Designing a minibinder against Cyanothece pyridoxine/pyridoxamine 5'-phosphate oxidase

How does a small helical protein cover a hydrophobic patch that is bordered by charges of both signs? That is the problem posed by this site on pyridoxine/pyridoxamine 5'-phosphate oxidase from Cyanothece sp., where phenylalanine, isoleucine and valine side chains lie among lysines, glutamates and an arginine. Nothing here has been assayed: the structures and all effects on binding are a model's predictions.

Target sequence: MTISISDLRKDYRQQSLSETEVDPNPLQQFQTWFKQAIEAEILEPNAMTLATLSREGKPAARIVLLKEVDDRGFTFFTNYKSRKGEELAHDPWAALVFWWAELERQVRIEGSVSQVSAADSDRYFSSRPWGSRLGAWASEQSKAITGREVLEQNLRALEQEYRDREVPRPPHWGGYRLSPTLIEFWQGRPNRLHDRLCYRLQGDQWQLERLSP

Starting binder, 70 residues: SNGFNIDLMIRLLDLLEEFKDKVAEAGGDMEKKLALLEEYSAKIRKKREDNGADDEKFFQALVRMMERAV

The binder meets the target mainly through helices 1 and 3. Each variant is made from the incumbent, the best design so far, and ranked against it. Replacements are always in the binder.

1. What happens to binding with Met65Lys? Prediction: It gets far weaker. Met65, in helix 3, rests against target Glu41, whereas lysine hydrogen-bonds to the backbone of target Ile42. Binder Phe58 and Leu62 also lose their contacts with target Lys35 and Ile38, respectively. A charged group here appears to unsettle the packing of helix 3, at a cost the new hydrogen bond cannot repay. Met65 stays.

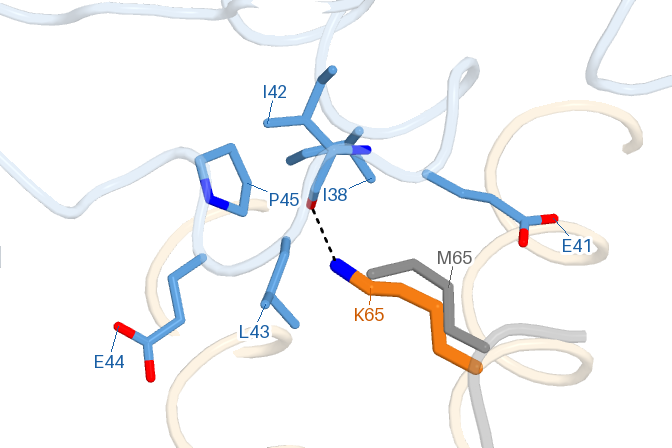
Met65Lys, with the old side chain in gray, the new one in orange, and target residues including Ile38, Glu41 and Ile42 in blue. Dashes in these pictures mark polar contacts in a single prediction; some don't hold up in repeat predictions, and the text doesn't count them.

2. Would the binder hold the target more firmly with Asp14Arg + Lys22Leu? Prediction: No, slightly less firmly. Asp14, in helix 1, forms salt bridges with target Lys67 and Arg128. Arginine gives these up, lying against target Lys67 and Tyr124 and hydrogen-bonding to Ser127. Position 22, in the same helix, makes no lasting target contact with either side chain. Reversing a charge beside basic residues could explain the small loss, but the two replacements are not separated, and neither is kept.

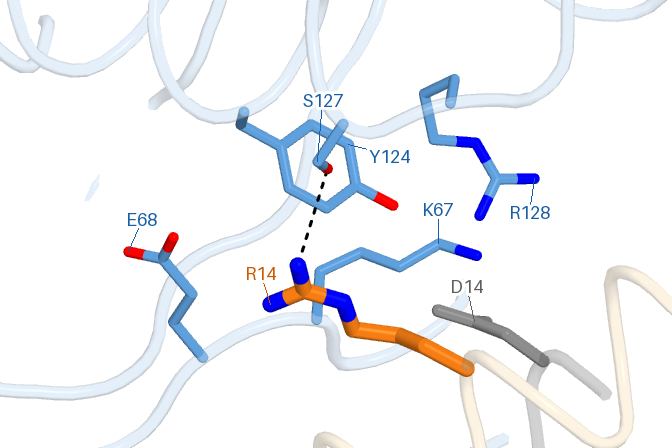
Asp14Arg beside target Lys67, Tyr124, Ser127 and Arg128.

3. Is complex formation favoured or disfavoured by Asp55Glu? Prediction: Neither; it is about the same. At this loop position, either acid pairs with target Lys35 while sitting near the negative charge of target Glu39. Some contacts shift elsewhere, but the extra methylene seems to leave the local balance of attraction and repulsion intact. The incumbent stands.

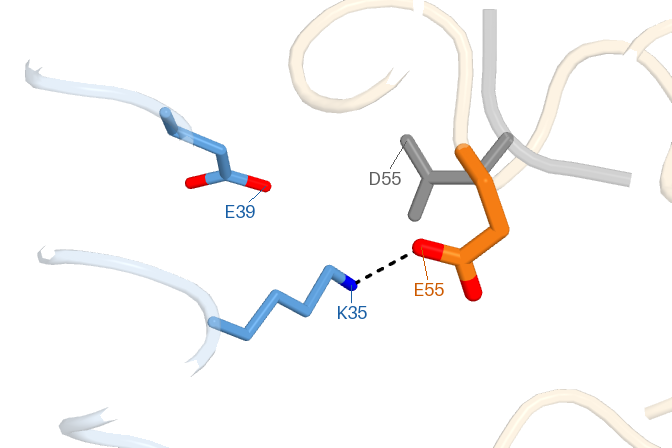
Asp55Glu with target Lys35 and Glu39.

4. How does binding respond to Asp14Tyr? Prediction: It is roughly unchanged. The salt bridges to target Lys67 and Arg128 disappear, but tyrosine lies along Lys67 and hydrogen-bonds to both it and target Asn46. These contacts plausibly compensate, which suggests that a negative charge is not essential here. Asp14 is retained.

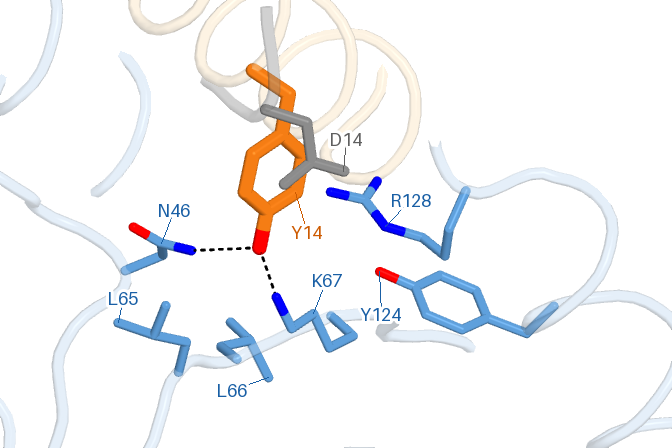
Asp14Tyr among target Asn46, Lys67, Tyr124 and Arg128.

5. Would Phe4Leu give the binder a firmer hold? Prediction: Yes, a firmer one. This loop residue leans on target Lys35 before and after, and binder Arg11 loses its hydrogen bond to the backbone of target Lys67, so the contacts do not explain the gain. Perhaps a smaller aliphatic group fits the lysine's hydrocarbon stem more easily than a ring does. Phe4Leu is carried forward.

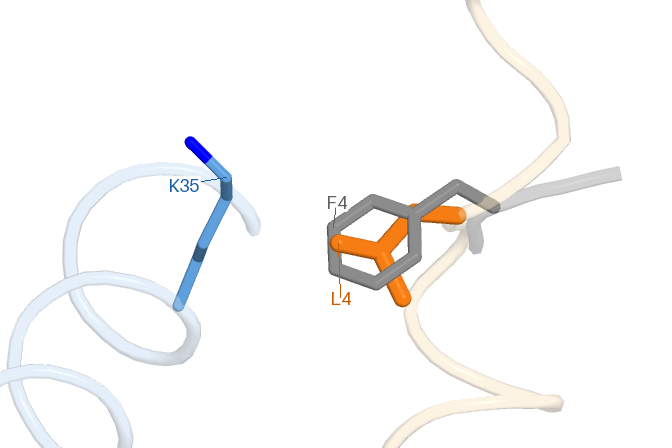
Phe4Leu next to target Lys35.

6. Does Ile6Asn + Asp14Met favour or disfavour the complex? Prediction: It disfavours it. Ile6, in helix 1, nestles among target Phe30, Gln31, Phe34 and Val69. Asparagine keeps the contacts with Gln31 and Val69 but loses both aromatic rings. Methionine at 14 exchanges the salt bridges for contact with target Tyr124. Either a polar amide in a hydrophobic spot or the loss of polar bonds at 14 could be responsible, and both replacements are dropped.

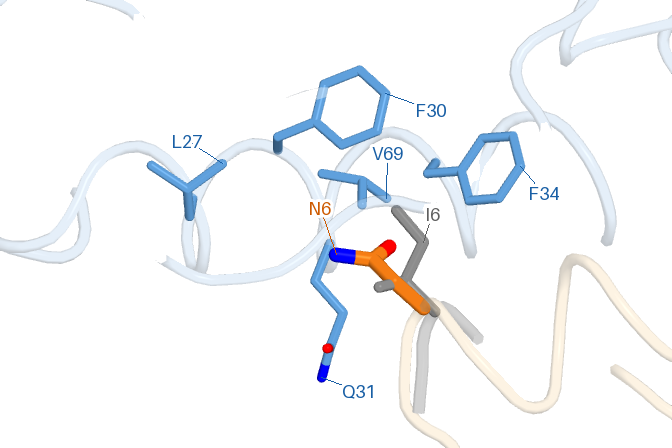
Ile6Asn with target Phe30, Gln31, Phe34 and Val69.

7. What does Asp14Arg + Met65Lys do to binding? Prediction: It makes it far weaker. Arginine again gives up the salt bridges, meeting target Tyr124 and the backbone of Ser127, while Lys65 only grazes target Glu41 and Ile42. Binder Leu13 also comes away from target Phe34 and Asn46. Since Met65Lys alone gives a large predicted loss in variant 1, it is the likelier main cause, though arginine may contribute. The incumbent is unchanged.

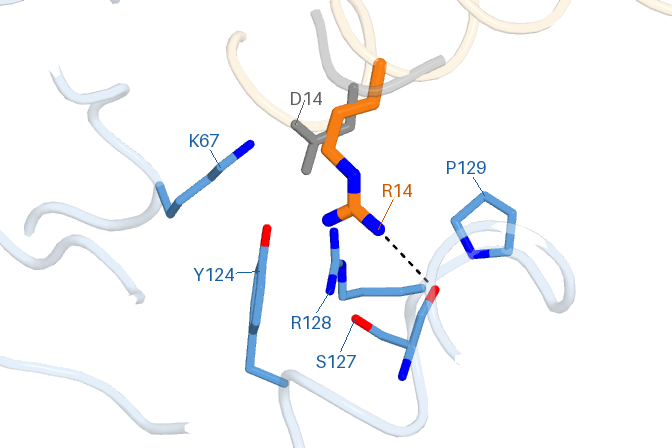
Asp14Arg near target Lys67, Tyr124, Ser127, Arg128 and Pro129.

8. With Ile10Leu, would the target be held more tightly? Prediction: Yes, more tightly. From helix 1, both isomers touch target Phe34, Leu66, Lys67 and Glu68. Nearby, binder Arg11 regains its hydrogen bond to the backbone of target Lys67, and Asp14 settles against target Arg128. Leucine branches farther from the backbone and generally suits a helix better than isoleucine, so it may seat this stretch more snugly. Ile10Leu joins the incumbent.

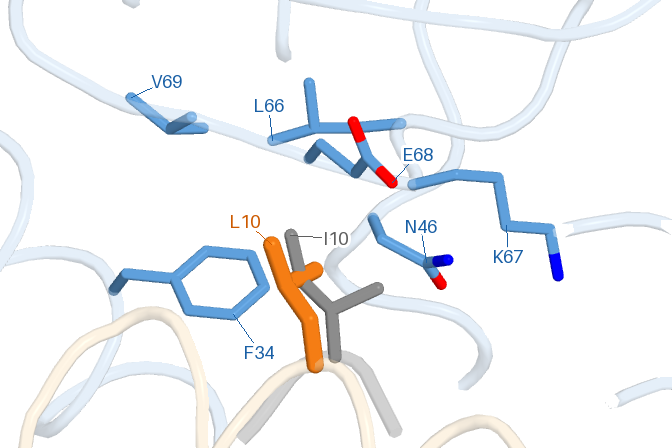
Ile10Leu among target Phe34, Asn46, Leu66, Lys67 and Glu68.

9. Is association helped or hindered by Asn5Asp + Asp7Asn? Prediction: It is slightly helped. Loop position 5 merely brushes target Gln31 in either form. In helix 1, Asp7 has no stable partner on the target, whereas asparagine hydrogen-bonds to the backbone of target Val69. An amide can donate a hydrogen bond where a carboxylate cannot, which offers a reasonable explanation, although neither replacement is tested alone. Both are carried forward.

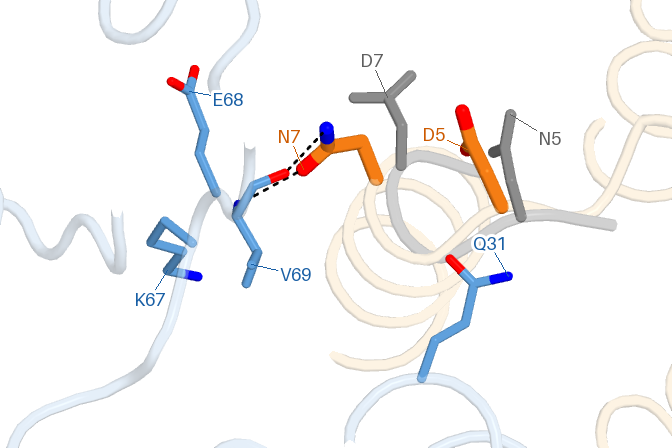
Asn5Asp + Asp7Asn with target Gln31, Lys67, Glu68 and Val69.

10. What becomes of binding with Leu10Pro + Asp14Tyr? Prediction: It weakens greatly. Proline still touches target Phe34 and Lys67 but loses Asn46, Leu66 and Glu68, and binder Ile6 parts from target Phe34. Tyrosine trades the salt bridges for contacts with target Arg128, Pro129 and Ser132. Because Asp14Tyr alone is about neutral in variant 4, on an earlier incumbent, suspicion falls on proline, which lacks a backbone amide hydrogen and probably distorts helix 1. Neither is adopted.

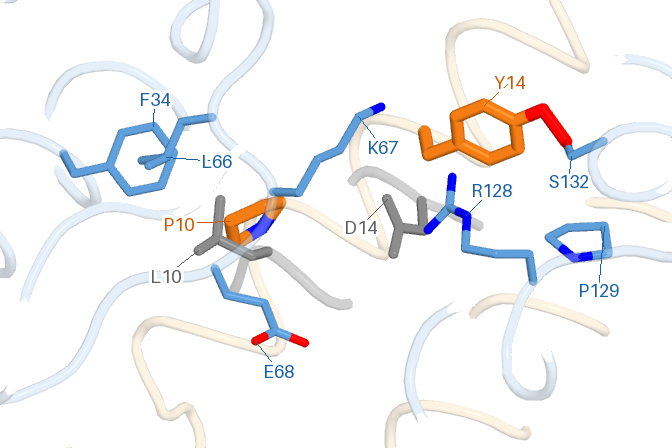
Leu10Pro + Asp14Tyr with target Phe34, Lys67, Arg128, Pro129 and Ser132.

11. Would the binder grip more firmly with Phe58Ile? Prediction: No, less firmly. Phe58, in helix 3, covers target Lys35 and Ile38. Isoleucine reaches both, and Glu39 too, but binder Leu4, Met9 and Lys57 lose touch with target Lys35, Gln31 and Leu8, respectively. The broad ring may support the surrounding interface in a way that a smaller, branched side chain cannot. Phe58 remains.

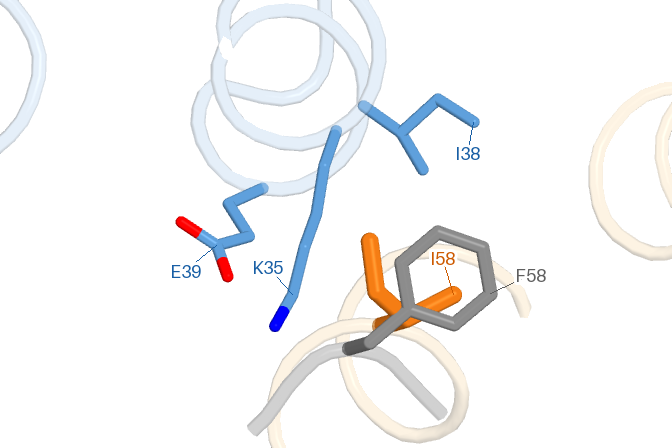
Phe58Ile beside target Lys35, Ile38 and Glu39.

12. Is the complex favoured or disfavoured by Arg64Lys? Prediction: Neither, to any clear degree. Arg64, in helix 3, forms a salt bridge with target Glu41, while lysine makes only glancing contact with target Thr2 and Glu41. That bridge seems to be dispensable, possibly because the positive charge remains and binder Arg68 also pairs with Glu41. The incumbent keeps Arg64.

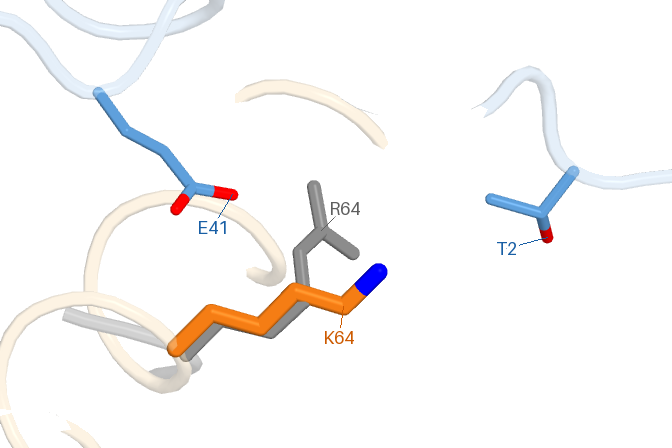
Arg64Lys with target Thr2 and Glu41.

13. How does binding change with Arg11Asp + Ala61Ser? Prediction: It gets weaker. In helix 1, aspartate loses Arg11's hydrogen bond to the backbone of target Lys67 and finds no lasting partner. In helix 3, serine keeps alanine's contact with target Glu39 and adds a hydrogen bond to its backbone. Binder Leu10 and Leu62 separate from target Asn46 and Ile38, respectively. Variant 5 improves without the Arg11 bond, so the added negative charge or the looser packing may matter more. Neither replacement can be singled out, and neither is kept.

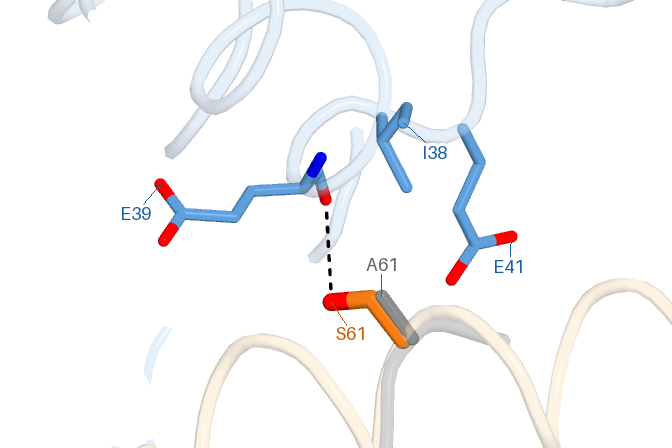
Ala61Ser near target Ile38, Glu39 and Glu41.

14. Would Leu4Trp tighten the hold on the target? Prediction: No, it would loosen it. Tryptophan rests on target Lys35 just as leucine does, but binder Ile6 loses its packing against target Gln31, and Lys57 its contact with target Leu8. Taken with variant 5, this suggests that the loop accommodates a compact aliphatic side chain better than a bulky aromatic one. Leu4 stays.

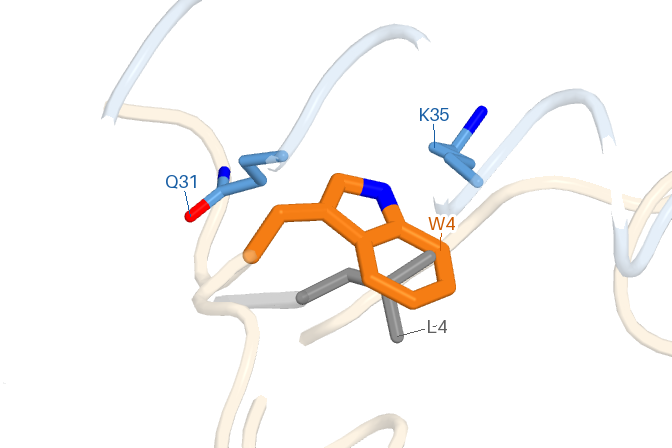
Leu4Trp beside target Gln31 and Lys35.

The best design overall is variant 9, which carries Phe4Leu + Asn5Asp + Asp7Asn + Ile10Leu and is predicted to bind far better than the starting binder.

Final sequence: SNGLDINLMLRLLDLLEEFKDKVAEAGGDMEKKLALLEEYSAKIRKKREDNGADDEKFFQALVRMMERAV

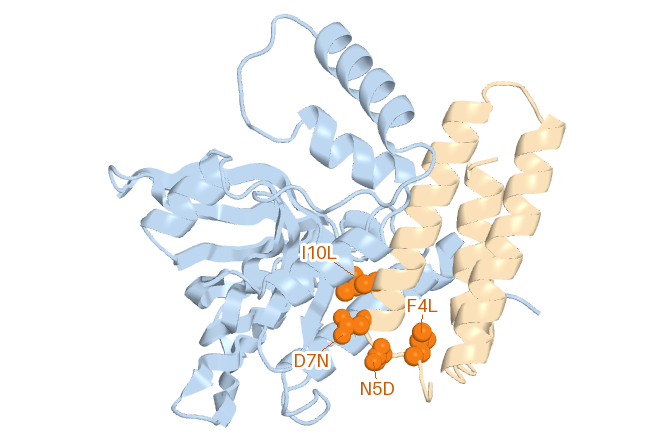
The final complex, with the target in pale blue, the binder in pale orange, and the side chains that differ from the start as orange spheres.

What does this target want from a binder? The predictions favour a hydrophobic centre in which binder Ile6, Met9, Leu10 and Leu13 gather around target Phe34, while Phe58 and Leu62 meet target Ile38. Shape appears to matter as well as hydrophobicity: leucine outranks isoleucine at binder position 10 and both aromatic residues tried at 4, while phenylalanine outranks isoleucine at 58. Positions 9, 13 and 62 are never varied, so their roles rest on modelled contacts alone.

Around that centre, the favoured design offers polar partners: Asn7 and Arg11 for the target backbone at Val69 and Lys67, Asp14 for target Lys67 and Arg128, Asp55 for target Lys35, and Arg64 and Arg68 for target Glu41. Parts of this rim are forgiving, since tyrosine at 14, glutamate at 55 and lysine at 64 each leave predicted binding about the same. The predictions argue most strongly against lysine in place of Met65 and, by inference from a paired variant, proline at 10. More tentatively, they discourage a polar side chain at 6 and an acid at 11.